A phenylalanine, set among small and hydrophobic helical residues, marked the binding site on the transcriptional repressor NrdR from Bordetella petrii. Lysines and arginines bordered the site, which extended to a second hydrophobic patch nearer the C-terminus. The structures and binding effects described here were computed, so they are plausible estimates and not measurements.

Target sequence: MKCPFCGNADTQVVDSRVSEEGDTIRRRRRCLSCDKRFTTYERIELAMPSVVKRNGSRSDYDTAKLRASLSLALRKRPVSTDQVDSVVARIEETLLASGQREVSTERIGELVMAELKKLDKVGYVRFASVYKNFEDIGEFVDAIREMQGPMLPGKLRK

Starting minibinder, 78 residues: GEAEEEAAEAIENLTAEEVEEGIEDVQFFRETFGDDDGPPSMNQLLQWLLLNILGGRPSAELVARMAERLERRIEELQ

Predicted starting complex, target first:
């Protein structure tokens, strides 16, 4: 690391301290050329993966878009803001833990559907209706029936 | 029943502005989780608006009965 006083790259760490929270390292450094001392800080930097659409286009991950889509799917549902925040946090933790630089919109949609299925069945159907892109109203009606429970025994086909 | 009559009335009172809002909502989802293509299909719009109109826990039977009525109303507003 260059000395901020003389620009010489020959500098050494002479002391290191980890913060109480464990997320920052404070380092005291000395320039071997001019003998002056200075302090640097090292922080953990985590980056969300880029989002890749089916057509290959890329965009930055946007927490606001994810949150807005959940709120829209859960409009008028008995689901608190804290519950939505928890879903967002779990999805983001999953994406960060993958260690991958990219994630598909399909993968994010699958994570959202898994969360909504546990959280609110109507919100799940709202999201699924767009994400799965049902071909006709009959497929949509069938999806609603499946979420409401099994058919009566004895007759599953015509 | 009362739920069916309420849904029919909501469909009858549907405005062009409410249809446009539904189009924008579905487009937002398509842009977020899929390809950013043109306007939603009639099926996507029907599914979205039926869930909004029926609220709560939609009945599969009620959805099936109201779908044709809603489609006709949307076509009238366009």
């Amino acid at each position: 690391m260059k000395c901020p006083f003389c620009g010489n790259a020959d500098t050494q760490v002479v002391d290191s301290r980890v913060s109480e929270e464990g997320d920052t390292i404070r380092r005291r450094r000395r320039c071997l050329s001019c003998d002056k001392r200075f302090t640097t800080y090292e922080r953990i930097e985590l980056a969300m993966p880029s989002v890749v659409k089916r057509n290959g286009s890329r965009s930055d991950y946007d927490t606001a878009k994810l949150r807005a889509s959940l709120s829209l799917a859960l409009r008028k549902r008995p689901v608190s803001t804290d519950q939505v925040d928890s879903v967002v946090a779990r999805i983001e933790e999953t994406l960060l833990a993958s260690g991958q630089r990219e994630v598909s919109t399909e993968r994010i949609g699958e994570l959202v559907m898994a969360e909504l299925k546990k959280l609110d069945k109507v919100g799940y159907v709202r999201f699924a209706s767009v994400y799965k892109n049902f071909e006709d109203i009959g497929e949509f009606v069938d999806a609603i029936r499946e979420m409401q429970g099994p058919m009566l025994p004895g007759k599953l086909r015509k | 029943g009362e739920a069916e009559e309420e849904a029919a009335e909501a469909i009858e009172n549907l405005t062009a502005e409410e249809v446009e809002e539904g189009i924008e909502d579905v487009q937002f989802f398509r842009e977020t989780f899929g390809d950013d293509d043109g306007p939603p299909s009639m099926n996507q719009l029907l599914q979205w608006l039926l869930l909004n109109i029926l609220g709560g826990r939609p009945s599969a039977e009620l959805v099936a009965r109201m779908a044709e009525r809603l489609e006709r109303r949307i076509e009238e507003l366009q």

From binder helix 2, F29 and F33 both reached that phenylalanine, target F127. Binder helix 3 lay across target R126, V130 and F140, the following loop passed target R77, and helix 4 covered target I137, V141 and I144. Each trial in this ranked series of variants was made from the reference, meaning the best design up to that point, and compared with it. Residues belong to the binder unless marked as the target's.

Trial 1 combined N52D in helix 3 with A60Q and V63F in helix 4. N52 had grazed target R126, A60 had rested on target R145, and V63 on target F140, V141 and I144. Predicted binding was essentially unchanged. D52 formed salt bridges with target R75 and R126, Q60 shifted to target V141, and F63 kept the valine's partners. The loss of L51's backbone hydrogen bond to target R126 may have helped cancel the gains.

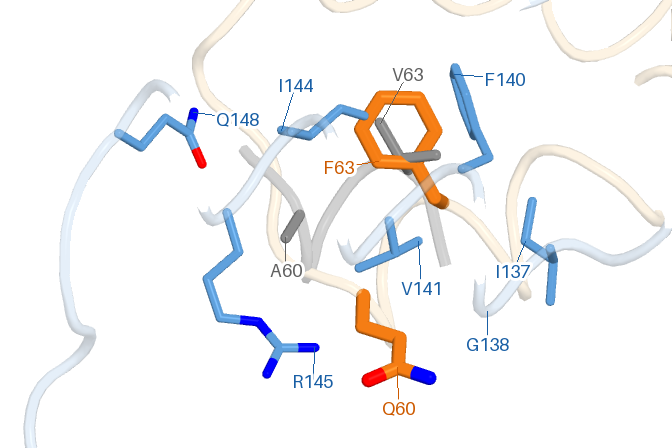
V63F and A60Q near target F140, V141, I144 and R145, with old side chains gray, new ones orange and target residues blue. Each close-up shows one of several predicted models, with close polar atoms joined by dashes; the text counts only contacts that most of the models share.

Trial 2 made F29Y, F33N and G34Q in helix 2. F29 had contacted target S69, L72, A73, F127 and V130, and F33 target S69, I108, G109, V112 and F127, while G34 had only skimmed target K53 and T105. Predicted binding was greatly reduced. The binder could not be placed reliably, leaving its new contacts unknown. Polar groups probably suited this largely nonpolar surface poorly, though no single substitution could be blamed.

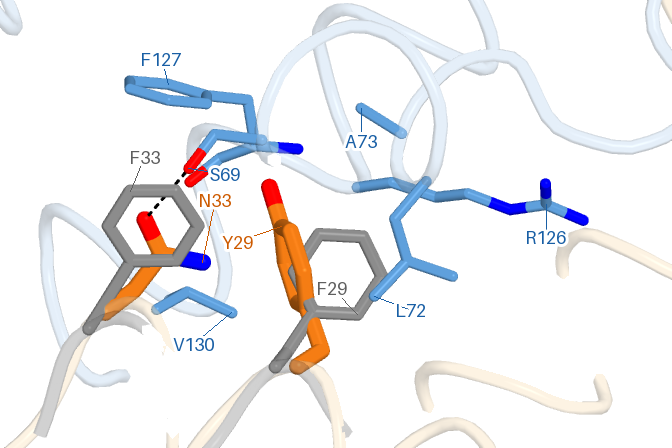
F29Y and F33N near target L72, F127 and V130, with the old binder superimposed on the new pose.

In trial 3, Q44L and W48Y in helix 3 accompanied G56D in the loop. Q44 had hydrogen-bonded to target N133, W48 had covered target L72, R126 and V130, and the backbone of G56 had bonded to target R77. The set left predicted binding about the same. L44 made only glancing contact, Y48 retained just target R126, and D56 formed a salt bridge with target R77. That charge pair may have offset the thinner packing.

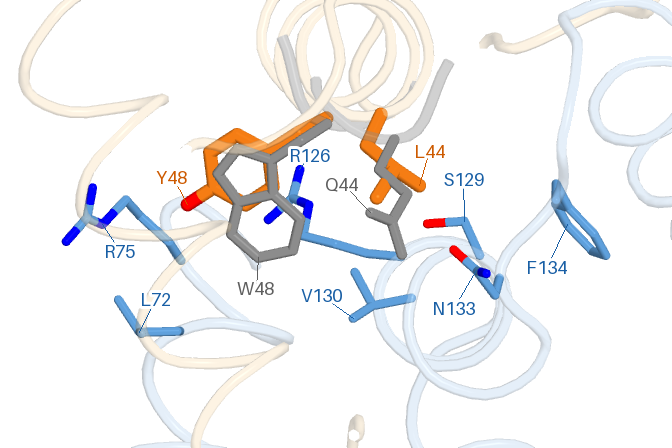
W48Y and Q44L beside target L72, R126, V130 and N133.

Trial 4 brought together F28I, G34D and P58S. On helix 2, F28 had lain against target K65, A68 and S69, with G34 near target K53. In the loop, P58 had touched target V122 and bonded through its backbone to target Q148. Predicted binding was reduced. I28 moved to target L72 and D34 paired with target R54, but S58 made little contact and F33 lost target S69, G109 and V112. The lost packing plausibly outweighed the salt bridge.

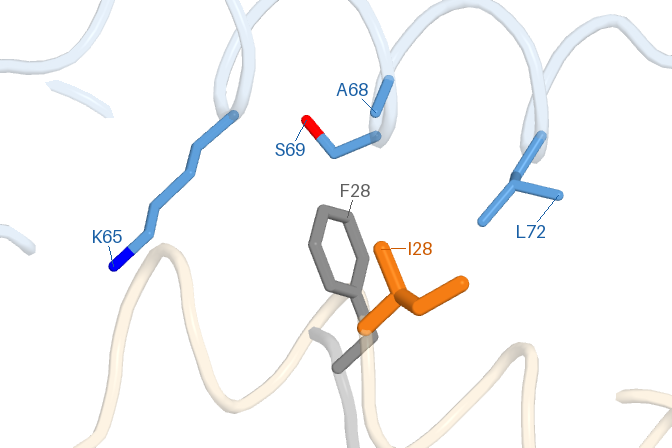
F28I beside target K65, A68, S69 and L72.

Trial 5 carried Q47M, N52T and G56D. Q47, in helix 3, had leaned on target S129, F134 and F140, while N52 had sat at the edge of target R126 and G56 had bonded to target R77. There was no appreciable change in predicted binding. M47 kept the same neighbours, T52 hydrogen-bonded to target R126, and D56 paired with target R77. F33, however, drew away from target I108 and V112, perhaps balancing those additions.

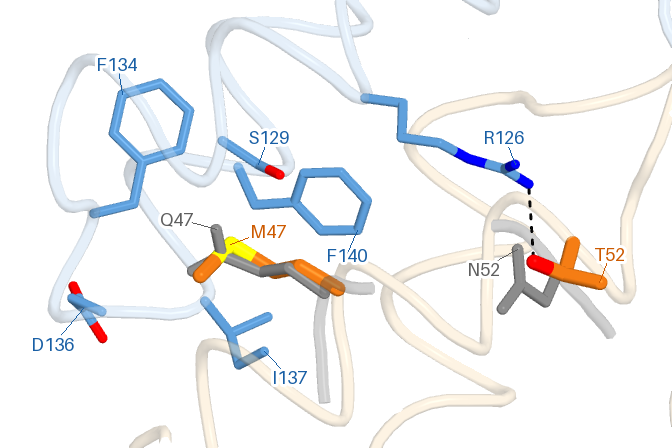
Q47M and N52T near target R126, S129, F134 and F140.

Trial 6 made W48Y alone, replacing the tryptophan that had spanned target L72, R126 and V130. This reduced predicted binding. Of those partners the tyrosine held only target R126, suggesting that its smaller, more polar ring covered the adjacent hydrophobic residues less well in this design.

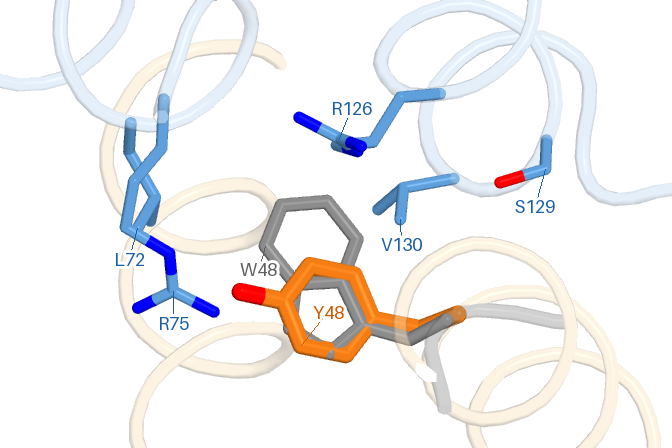
W48Y among target L72, R126 and V130.

Trial 7 joined G34L to W48Y and G56D. G34, at the end of helix 2, had hardly reached target K53 and T105; W48 had covered target L72, R126 and V130; and G56 had bonded to target R77. Predicted binding improved, and all three substitutions passed into the new reference. L34 settled against target V130 and Y131, Y48 rested on target R126, and D56 paired with target R77. Added hydrophobic contact and the salt bridge presumably outweighed the hydrogen bonds lost at target K53, N55 and T105, although this trial did not separate the contributions.

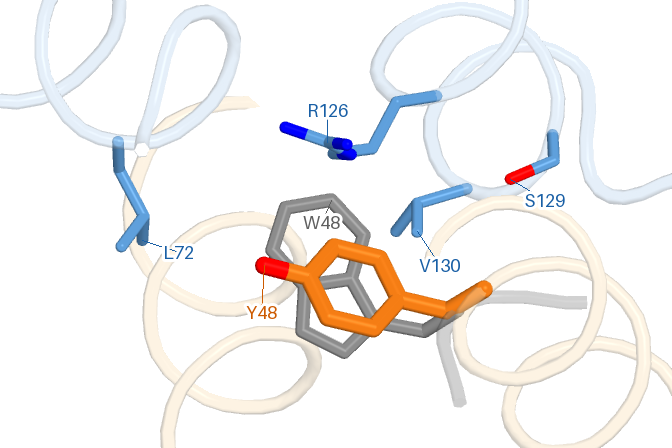
W48Y with target L72, R126, S129 and V130.

The substitution in trial 8 was S59T, at a loop serine that had only brushed target I144 and Q148. Predicted binding stayed level. The threonine was just as peripheral, so its extra methyl group probably had little to bury itself against.

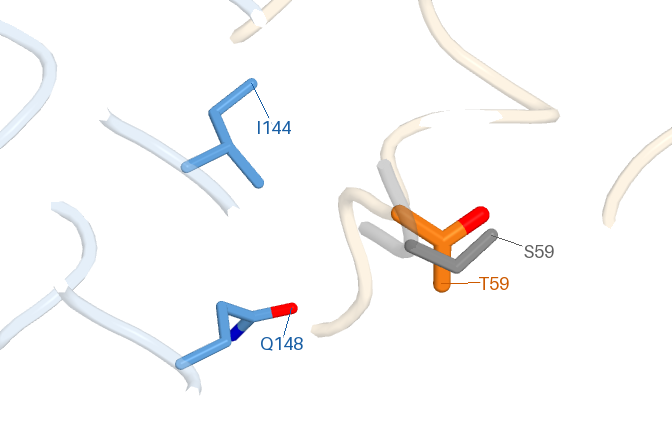
S59T near target I144 and Q148.

Trial 9 paired L51W with P58V. In the reference, L51 of helix 3 had nestled against target V125, R126 and F140, and P58 against target M147. The pair reduced predicted binding. W51 spread to target K121, V122, I144 and M147 while leaving target R126, and the backbone of V58 bonded to target Q148. Despite its wider reach, the indole may have been too bulky, or the loop may have missed the rigidity of proline.

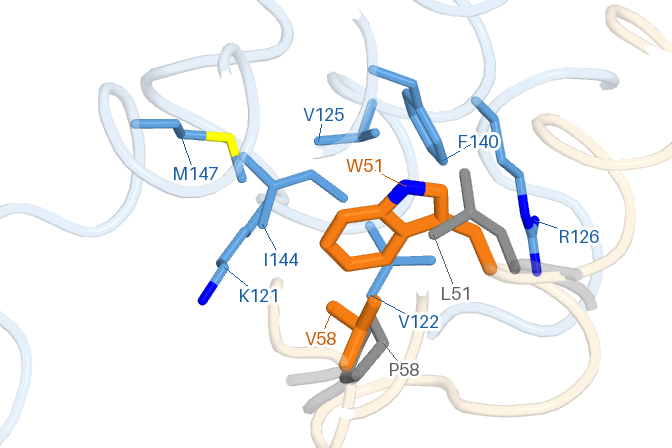
L51W and P58V near target V122, V125, F140 and M147.

Trial 10 introduced N52Y, where the asparagine had been hydrogen-bonded to target R126. Predicted binding was much as before. The tyrosine lay along target R75 and K76 and hydrogen-bonded to the latter, apparently a fair exchange of contacts at the basic edge of the site.

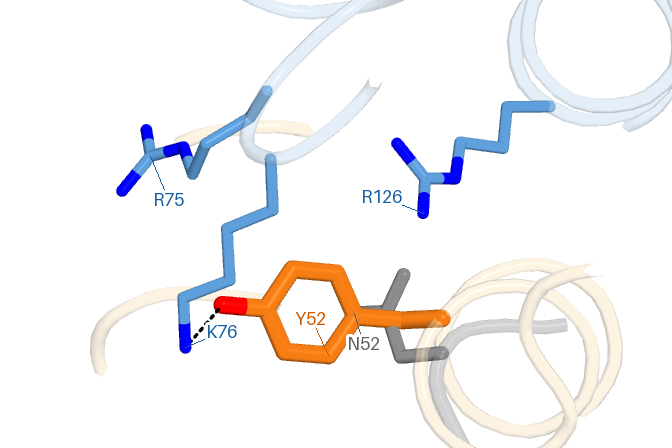
N52Y beside target R75, K76 and R126.

In trial 11, Q47N shortened a side chain that had touched target S129, F134 and F140. The effect on predicted binding was negligible. N47 reached only target F140, which L50 now also contacted. The full length of glutamine seemed dispensable here.

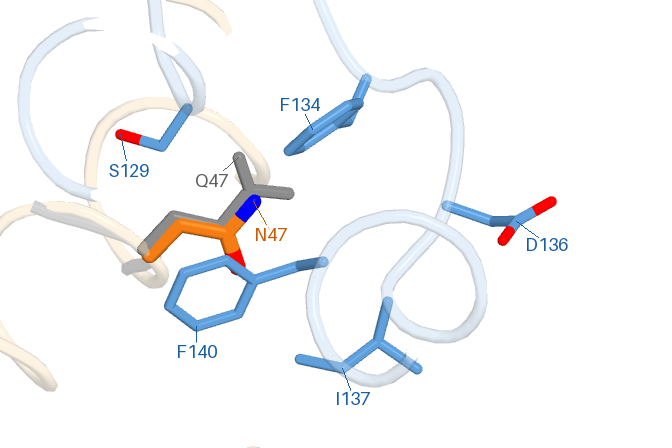
Q47N near target S129, F134 and F140.

Trial 12 made G55L at a loop glycine on the fringe of target R77 and V122. Predicted binding was effectively unchanged. L55 leaned on target K76, and its backbone bonded to target R77. A leucine against a flexible, charged side chain may have buried too little surface to matter.

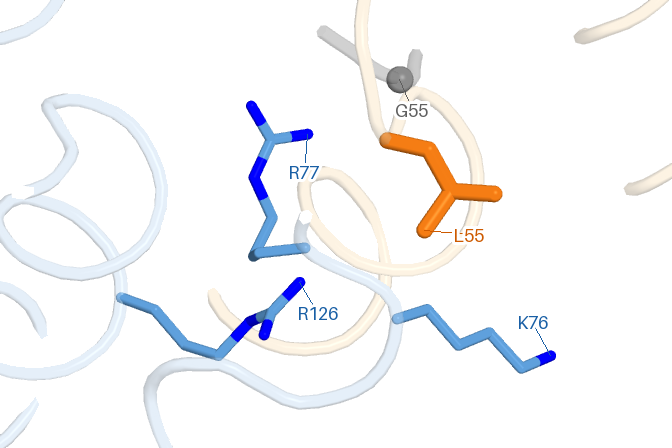
G55L beside target K76, R77 and R126.

With D56E, trial 13 lengthened the acidic side chain that had formed the salt bridge to target R77. A reduction in predicted binding followed. E56 kept the bridge and added contacts with target V122 and Q148, but it also approached the negatively charged target D120, and F33 lost target V112 and Y131. Charge repulsion or a shift in the binder's seating could explain the cost.

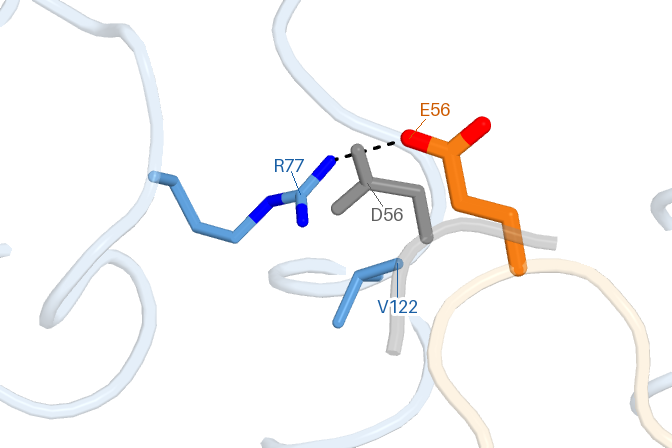
D56E with target R77 and V122.

Trial 14 made L51V, at the leucine lodged against target V125, R126 and F140. Predicted binding was greatly improved, and this variant became the reference. Valine kept the same partners, while Y48 gained target V130, N43 gained target D136 and A60 gained target I144. The shorter side chain probably let helices 3 and 4 sit closer to the target, so that the benefit appeared at other residues.

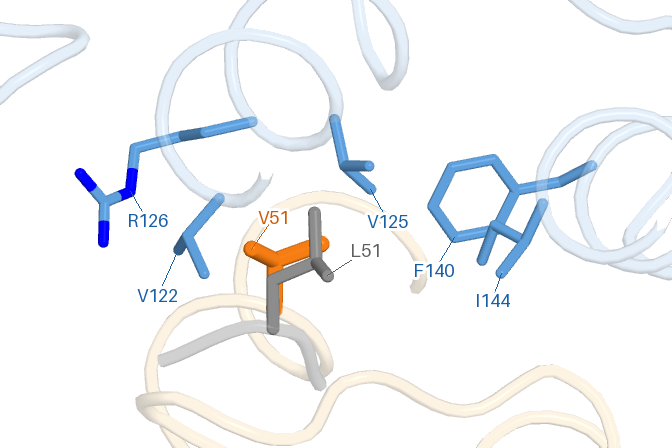
L51V among target V125, R126 and F140.

Trial 15 combined F29H, D35S and N43M. F29 had touched target S69, L72, A73, F127 and V130. D35, just past helix 2, had made a salt bridge to target R54 and a hydrogen bond to target T105, and N43 in helix 3 had bonded to the backbone of target F134. Predicted binding was sharply reduced. H29 lost target A73, S35 lost the salt bridge and target T105, and M43 touched target D136 and I137 without the hydrogen bond. Burying a polar ring and removing polar pairings could each have contributed.

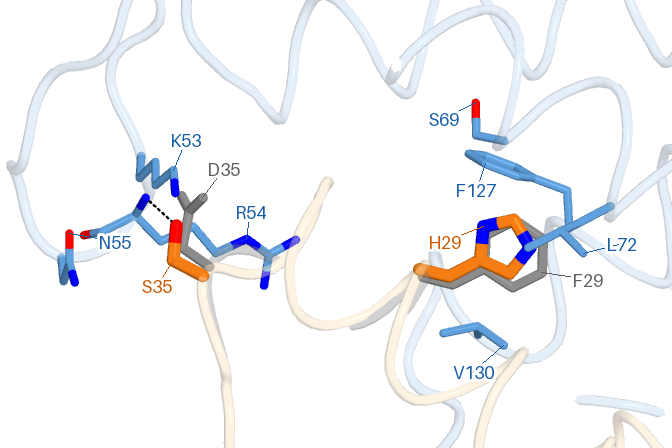
F29H and D35S near target K53, R54, L72 and F127.

Trial 16 made T32Y in helix 2 and A60P at the start of helix 4. T32 had rested on target K65, and A60 on target V141, I144 and R145. Together they reduced predicted binding. Both new residues kept those partners, and P60 added target Q148, but F28 lost target K65 and both F33 and D35 lost polar links to target R54. The larger side chains may have nudged helix 2 out of position.

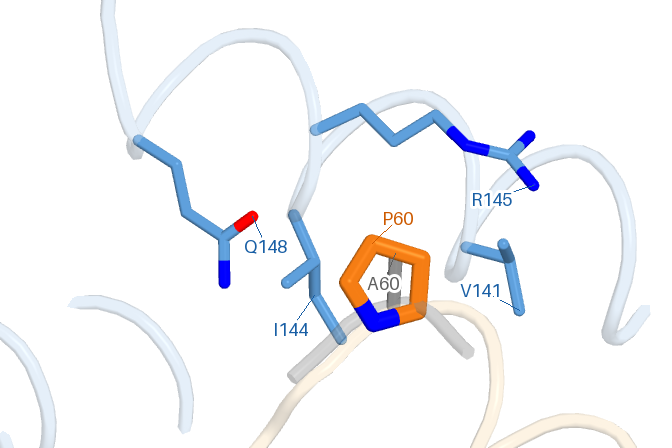
A60P beside target V141, I144, R145 and Q148.

Trial 17 coupled R30A in helix 2 with S59T. R30 had scarcely met target V130, and S59 had skirted target I144 and Q148. Predicted binding improved slightly, and both substitutions entered the reference. The new side chains remained marginal. Elsewhere, L34 gained target N133 and A60 bonded to target Q148, while Q44 lost hydrogen bonds. These contacts did not clearly explain the small gain.

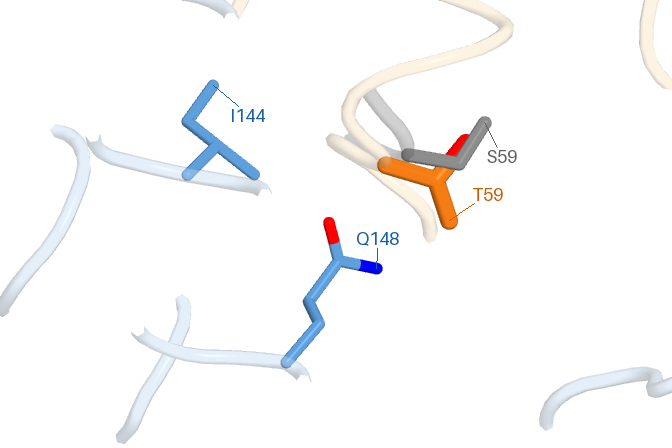
S59T alongside target I144 and Q148.

In trial 18, Q47K came with Y48W. Q47 had contacted target F134, I137 and F140 and bonded to the backbone of target D136, and Y48 had covered target R126 and V130. The reduction in predicted binding was large. K47 bonded to the backbone of target S129 and F134, W48 kept the tyrosine's partners, and F33 lost target I108 and V112. A partly buried positive charge was a plausible cause, since tryptophan had been preferable in trial 6, but the larger ring might also have fitted this reference less well.

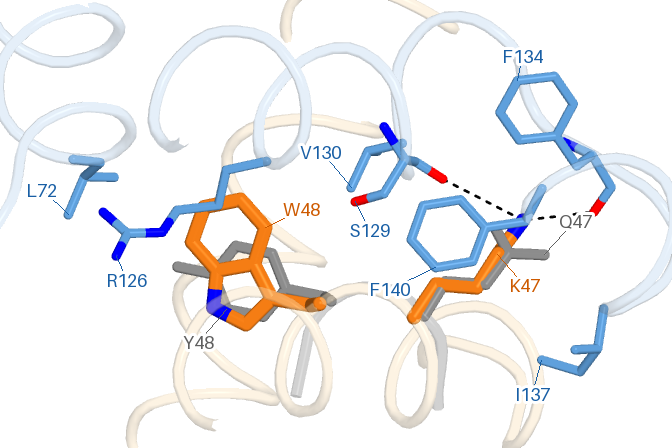
Q47K and Y48W near target R126, V130, F134 and F140.

Trial 19 made L34G, at a leucine that had lain against target Y131 and N133 with its backbone bonded to target R54. Predicted binding was greatly reduced. Glycine made only faint contact, and F33 also lost target Y131, although backbone hydrogen bonds to target K53 and T105 returned. This isolated substitution suggested that leucine had mattered in trial 7, through its packing and perhaps by steadying the end of helix 2.

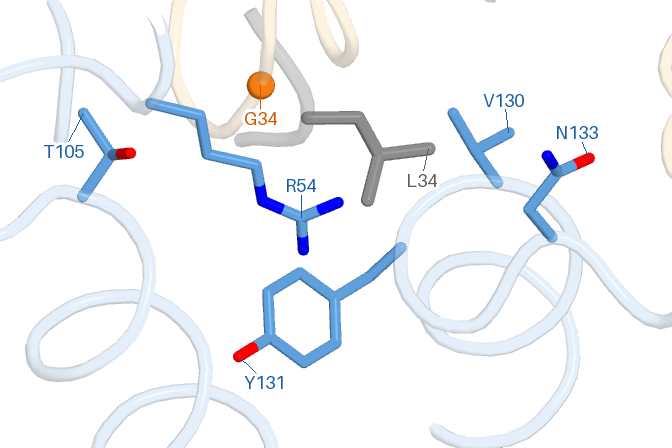
L34G near target R54, Y131 and N133.

The best design overall came from trial 17 and carried R30A, G34L, W48Y, L51V, G56D and S59T. Its predicted binding was greatly improved over the start, and its interface was modelled with confidence.

Final sequence: GEAEEEAAEAIENLTAEEVEEGIEDVQFFAETFLDDDGPPSMNQLLQYLLVNILGDRPTAELVARMAERLERRIEELQ

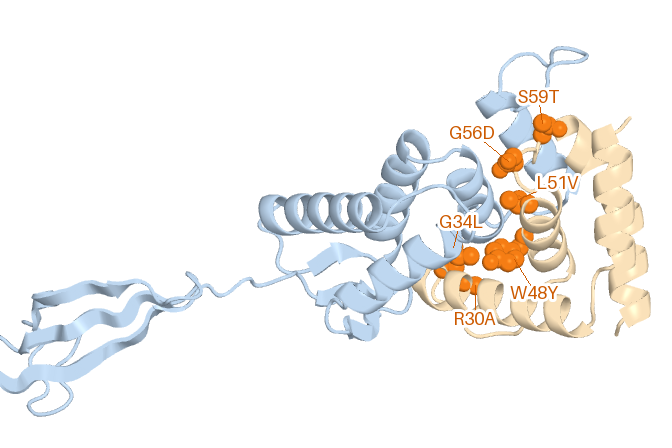
The final complex, with the target pale blue, the binder pale orange and the side chains that differ from the start shown as orange spheres.

Taken together, the predictions favored a hydrophobic face on helix 2, with F29 and F33 around target F127, F28 against target A68 and L72, and a leucine at position 34 against target Y131. On helix 3 they favored a compact valine at 51, facing target V125, R126 and F140. Position 47 tolerated several uncharged side chains, and position 48 held an aromatic ring, with no evidence that tyrosine itself beat tryptophan. Small nonpolar residues on helix 4 covered target I137, V141 and I144. Around these patches, the preferred designs set aspartates at 35 and 56 against target R54 and R77, and N43 against the target backbone, while positions 52, 55 and 59 were permissive.

The clearest things to avoid, according to the predictions, were glycine at 34, the longer glutamate at 56 and the extra bulk of leucine at 51. Polar replacements at 29 and 33, lysine at 47, tryptophan at 51 and removal of P58 also appeared in disfavored designs, though only alongside other substitutions.